The target is an isomerase from Streptomyces termitum.

Target sequence: MPQIAVDHSAPLDRRGFALALHALLAEATGVPAAACTTRFRRVEEAFTGTGTAERAVAHVDIVLRYGRHDDAKRRISKAVLALLRGHLAPPGDARLSVEIRDFENSYVEG

Starting minibinder sequence: SDPAEFARLSRRLESAESRHERLARTAFLGMLLEEHAERYRSGGFSPEEREAFERARRLHEEATA

Predicted complex (target, then binder):
């Protein structure tokens, strides 16, 4: 079952993003959208690179069942990045990132 | 094959029933178009593949308008 965490300080249409993300993952992986869980976590402060000013961020961490090639995961990540940028509310200059990881064998649900 | 995938994704985008489905399918089609853009430009497509890519690109442009 896909598990998604979003860490962000950038203003984000959370519900709109989660619904679209679950539909995207269903399109890309065949896993039903109903099987996806997205959690949002607020980032209080973020600094990037050598900048002295705080910069808004949003990072999406997606964990899926193993078995996909890296190229396939990279394709999905690029699509999620585009979707994330489209859900900034308001639009803005934020540093965005997406990663897809595989579940460890210890993963269980209840 | 690539022509069948572009055609299938184009049909799925056209059949989207909700805003969220449309946005998701638009994003996925856009990513696939970008992935194959160099092969398209360099003449690496058959005529059938080229036509499917071009139709999908037009659909994606319309969806992002």

Nothing here is measured in the laboratory: all structures and binding effects are computed predictions.

What does R12Y/E35D do to the starting design? It gives a poorer predicted binder. Originally, Arg12 in the binder's first helix forms a salt bridge with target Glu27, and Glu35 in its second helix forms one with target Arg75. Tyrosine removes a charge and aspartate shortens a reach, but this candidate cannot be placed reliably, so its contacts offer no explanation.

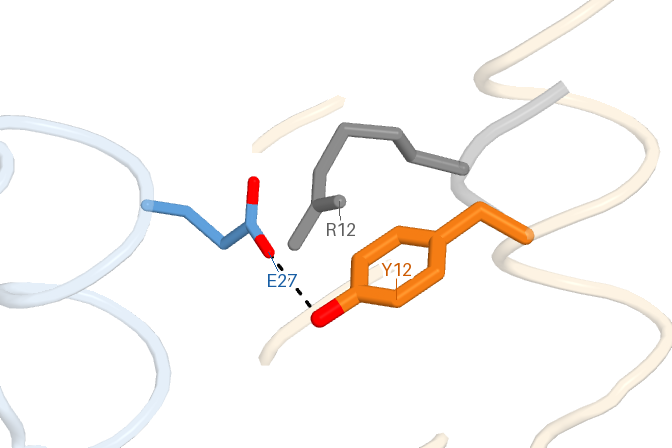
R12Y beside target Glu27, with the old side chain gray, the new one orange and the target blue. Throughout, dashed lines are the polar contacts of just the one model drawn; only those that persist from model to model count as bonds in the text.

How does R12E/E21R compare with the start? The predicted effect is negative. Binder Glu12 loses arginine's hold on target Glu27, as might be expected between two acids. In the second helix, Glu21 only grazes target Ala23, and its replacement finds no lasting partner.

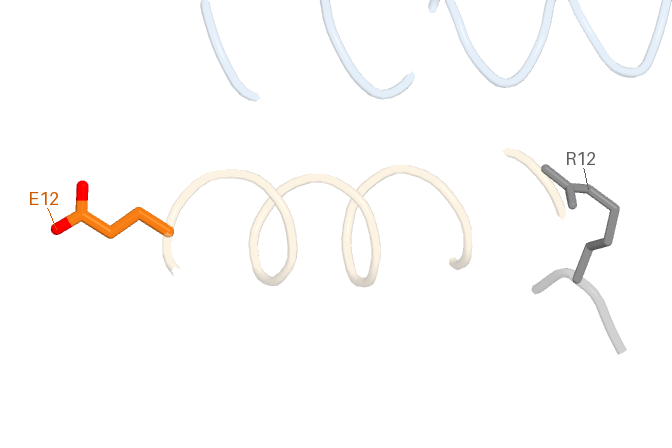
R12E, with the old binder overlaid on the new pose and no target residue near enough to draw.

What follows from F28L, in the second helix? The calculation strongly favors it, and it becomes the working design. Binder Phe28 lies against target Leu24, Glu27 and Ala28; leucine keeps these neighbors and adds Ala79. Binder Met31 also trades target Arg75 for Lys78. A flexible, branched side chain probably fits this largely nonpolar patch better than a flat ring.

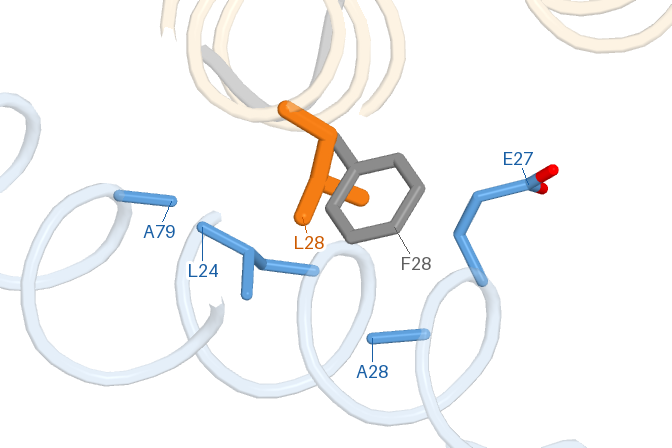
F28L among target Leu24, Glu27, Ala28 and Ala79.

How does R12F/L28V fare against the working design? It is a much poorer predicted binder. Phe12 rests against target Ala23, Leu24 and Glu27 but cannot make arginine's salt bridge, while the shorter Val28 loses target Ala79. The binder settles differently, and its His20 leaves target Leu19 and Ala20. Either substitution could be responsible.

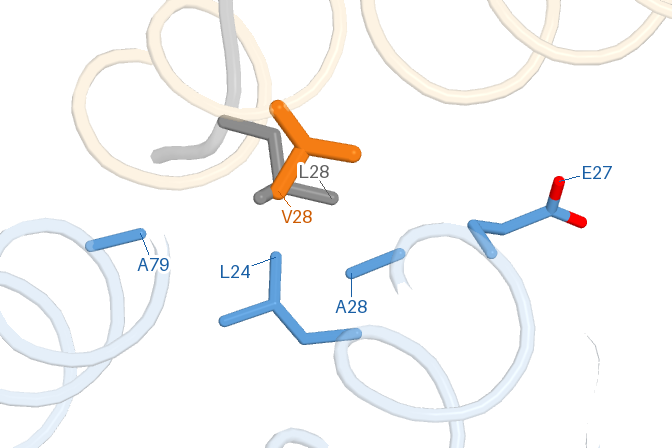
L28V with target Leu24, Glu27, Ala28 and Ala79.

What is the effect of R12E/A24F? The predicted effect is strongly negative. Binder Glu12 again loses target Glu27. In the second helix, Phe24 touches target Ala23 and Leu24 just as alanine does, but the binder moves and its Arg8 loses a salt bridge to Glu27. The ring may be too bulky here, although the charge reversal confounds that reading.

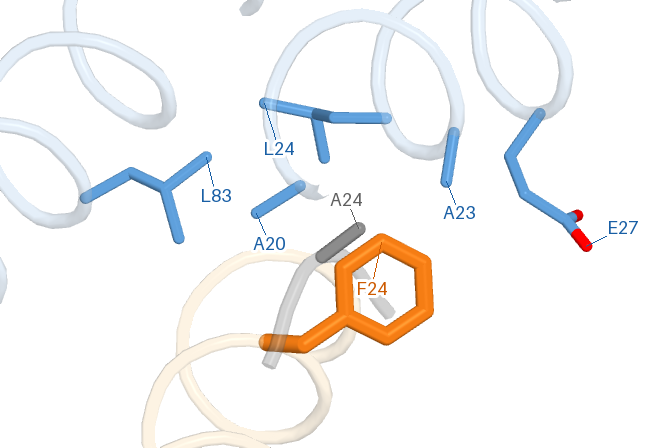
A24F near target Ala20, Ala23, Leu24, Glu27 and Leu83.

What about R12Q/A24Q? This candidate is strongly disfavored by the calculation. Neutral Gln12 only brushes target Glu27, with no salt bridge. Gln24 adds target Ala20 to alanine's contacts, yet binder His20 loses Leu19 and Ala20. A longer, polar side chain may crowd this nonpolar surface, but the substitutions cannot be judged separately.

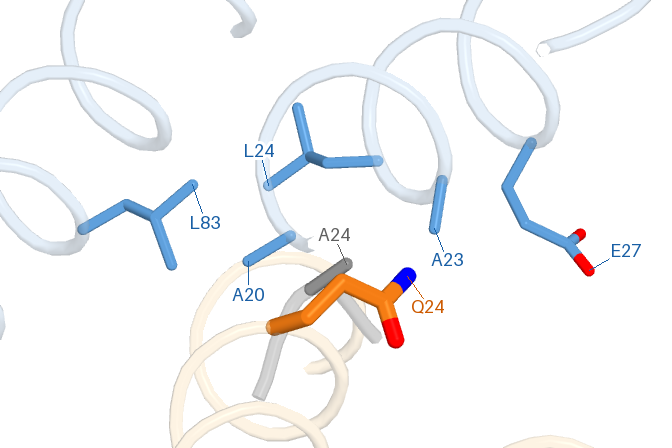
A24Q near target Ala20, Ala23, Leu24, Glu27 and Leu83.

What happens with E35A? Predicted binding is essentially unchanged, and the working design stays. Alanine gives up the glutamate's salt bridge to target Arg75 and hardly reaches that residue. This ion pair seems to contribute little, perhaps because water competes for both charges.

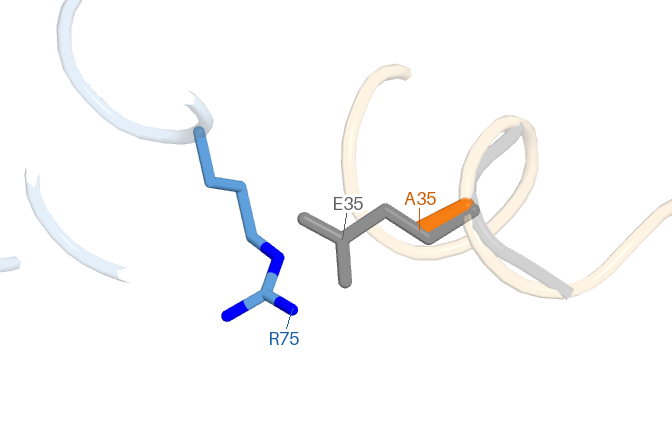
E35A opposite target Arg75.

How does the calculation judge H20V/A27Y, both in the second helix? The pair makes a far poorer predicted binder. Val20 retains target Leu19 but loses histidine's contact with Ala20. Binder Ala27 sits against target Ala79, whereas tyrosine extends to Ala82 and Leu83. Binder Leu28 also loses Ala79, suggesting that the large ring disturbs the close fit nearby.

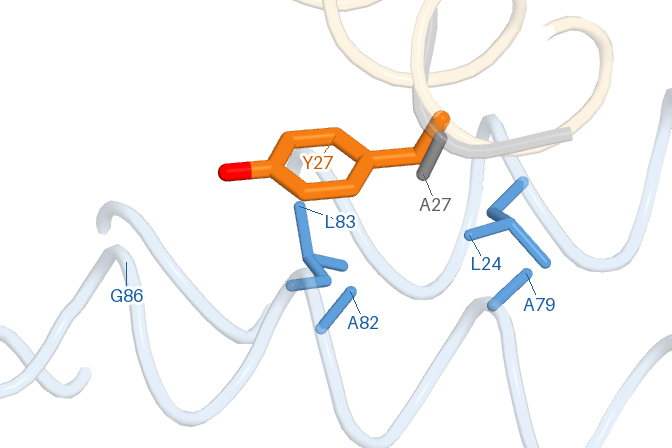
A27Y with target Leu24, Ala79, Ala82, Leu83 and Gly86.

What does L28G change? Its predicted effect is negative. Without a side chain, binder position 28 no longer holds target Leu24, Glu27, Ala28 or Ala79, and binder Arg8 loses its bridge to Glu27. The missing nonpolar bulk is a likely cause, and glycine also tends to loosen helices.

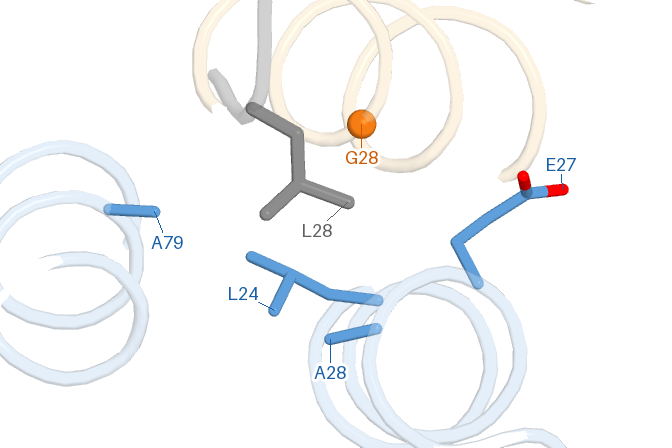
L28G facing target Leu24, Glu27, Ala28 and Ala79.

Where does R12S/L23H stand? The calculation rates it about level with the working design, which is retained. Ser12 replaces the salt bridge to target Glu27 with a hydrogen bond. In the second helix, Leu23 only skims target Leu83 and His87, while histidine lies against His87. Arginine is therefore replaceable in this pairing, though a gain at one site could mask a loss at the other.

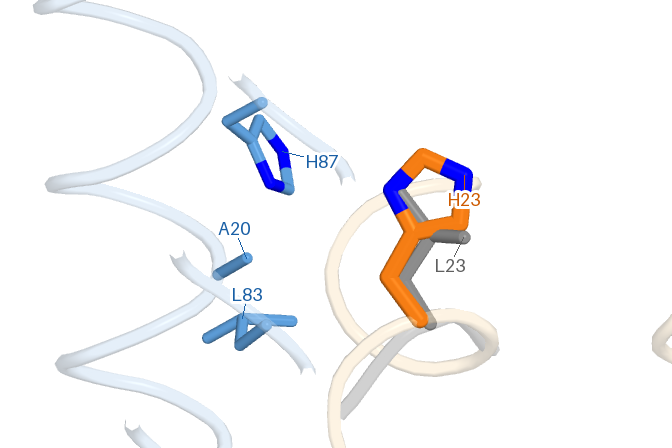
L23H near target Ala20, Leu83 and His87.

What comes of L23M/L28F? It is heavily disfavored by the calculation. Met23 rests on target Gly86 and His87, more contact than leucine manages. Phe28, however, gives up target Ala79, and binder Arg8 loses its bridge to Glu27. This agrees with the earlier preference for leucine at 28, though methionine may contribute too.

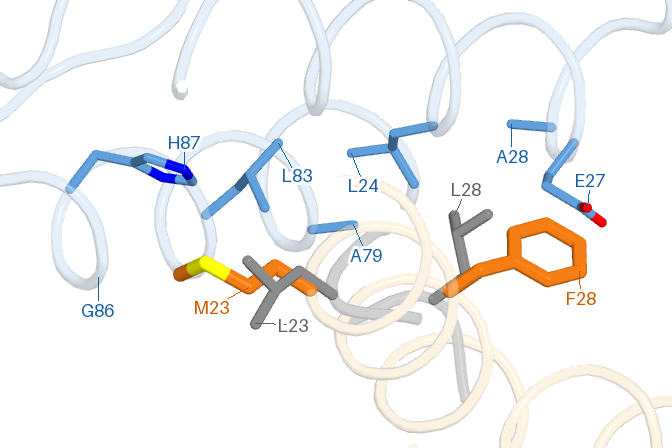
L28F and L23M with target Leu24, Glu27, Ala28, Ala79, Leu83, Gly86 and His87.

How does D2V/M31A perform? It is a better predicted binder and becomes the working design. Neither aspartate nor valine at position 2, in the first helix, keeps contact with the target. In the second helix, Ala31 retains methionine's neighbors, target Lys78 and Ala79, and adds Arg75. Binder Glu5 gains a salt bridge to Arg75, and binder Ala27 reaches target Leu83. The smaller side chain may let the helices approach more closely, but neither substitution is tested alone.

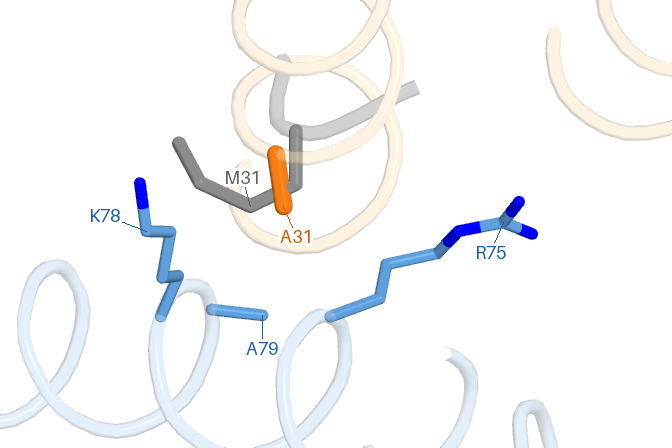
M31A against target Arg75, Lys78 and Ala79.

What is the result of L28P/E35D? The predicted effect is strongly negative. The substitutions replace the leucine contacting target Leu24, Glu27, Ala28 and Ala79 and shorten the acid paired with target Arg75. No trustworthy pose emerges, so the new contacts are unknown. Proline is the likelier cause, since it disrupts helices and position 35 earlier tolerates alanine.

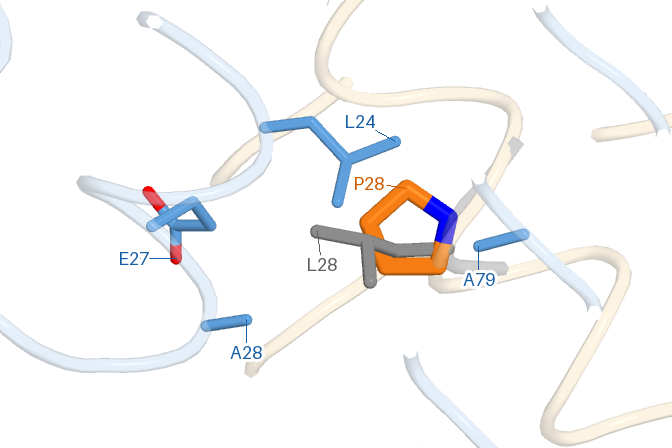
L28P overlaid on the earlier design's pose, with target Leu24, Glu27, Ala28 and Ala79.

How is R12E/E21D rated? The calculation disfavors it. Binder Glu12 stays against target Glu27, putting like charges together where there was a salt bridge. Asp21 grazes target Ala23 just as glutamate does, so the charge reversal is the more plausible cause.

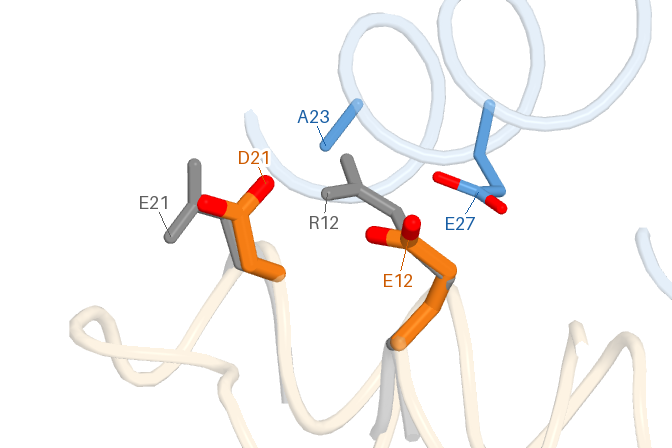
R12E and E21D with target Ala23 and Glu27.

What does E34D do in the second helix? The predicted effect is roughly neutral, and it is not carried forward. Aspartate has less carbon chain to lay against target Lys78 and loses that packing, but preserves the salt bridge. Either acid appears to serve.

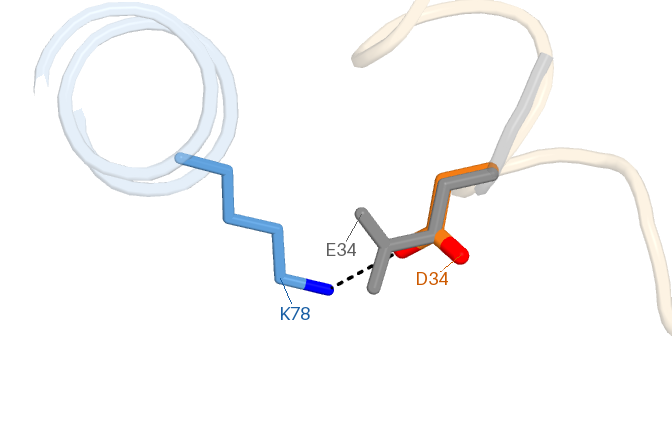
E34D beside target Lys78.

How does A24I fare? It yields a much poorer predicted binder. Isoleucine touches target Ala23 and Leu24, as alanine does, but binder Arg8 loses its bridge to target Glu27 and binder Ala27 loses target Leu83. This single substitution suggests that extra bulk at 24 pries the interface apart, consistent with the phenylalanine and glutamine candidates.

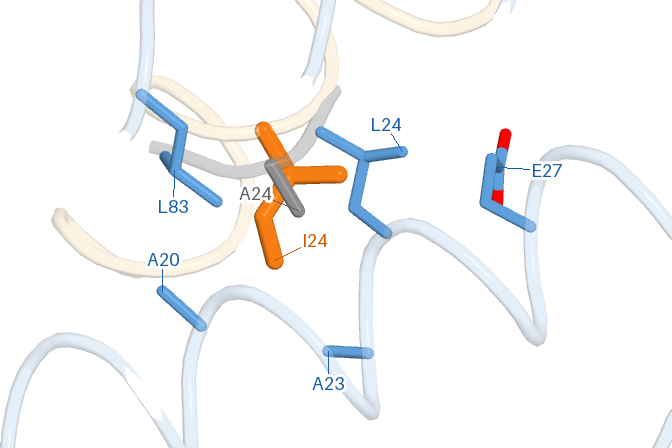
A24I near target Ala20, Ala23, Leu24, Glu27 and Leu83.

What about R25K/L32I, both in the second helix? The predicted effect is negative. Lys25 still touches target Glu27 but lacks arginine's salt bridge, while Ile32 meets target Arg75 as leucine does. Arginine's longer reach and broader charged tip may matter, although isoleucine's weaker preference for helices could also count.

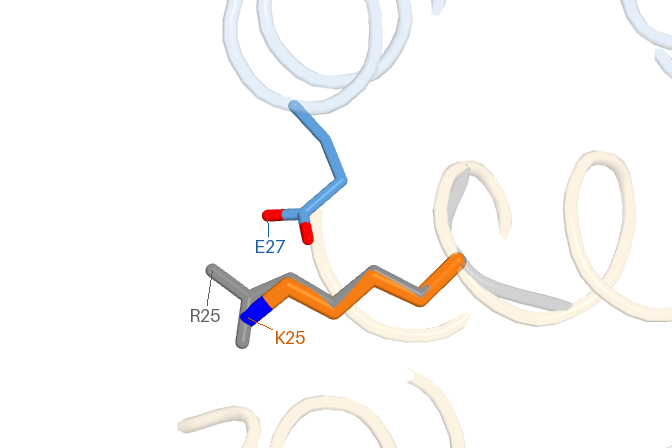
R25K beside target Glu27.

The best design overall carries D2V/F28L/M31A. It is a far better predicted binder than the start, and its interface is modelled with confidence.

Final sequence: SVPAEFARLSRRLESAESRHERLARTALLGALLEEHAERYRSGGFSPEEREAFERARRLHEEATA

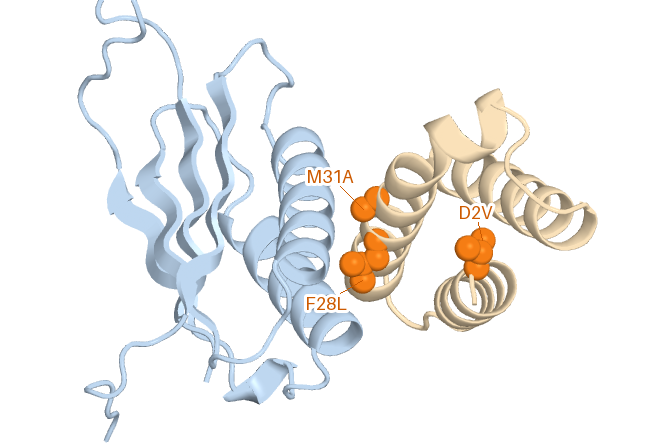
The final complex, with the target pale blue, the binder pale orange and side chains that differ from the start as orange spheres.

The predictions favor a binder whose second helix fits closely against the target's leucine- and alanine-rich helices. Leucine at binder position 28 spans target Leu24, Glu27, Ala28 and Ala79, and is preferred to phenylalanine or glycine. Around it the calculation favors small side chains: clearly alanine at 24 and, on evidence from paired substitutions, alanine at 27 and 31. Binder His20 covers target Leu19 and Ala20, a contact reduced in several poorer candidates.

Charges complete the modelled interface. Binder Arg8, Arg12 and Arg25 surround target Glu27, although a hydrogen-bonding serine at 12 is tolerated alongside L23H. Binder Glu5 and Glu35 pair with target Arg75, and Glu34 with target Lys78, but position 35 accepts alanine and position 34 accepts aspartate. The predictions argue against bulk at binder position 24 and, less conclusively because they come with other substitutions, against tyrosine at 27, valine or proline at 28, lysine at 25 and an acid at 12.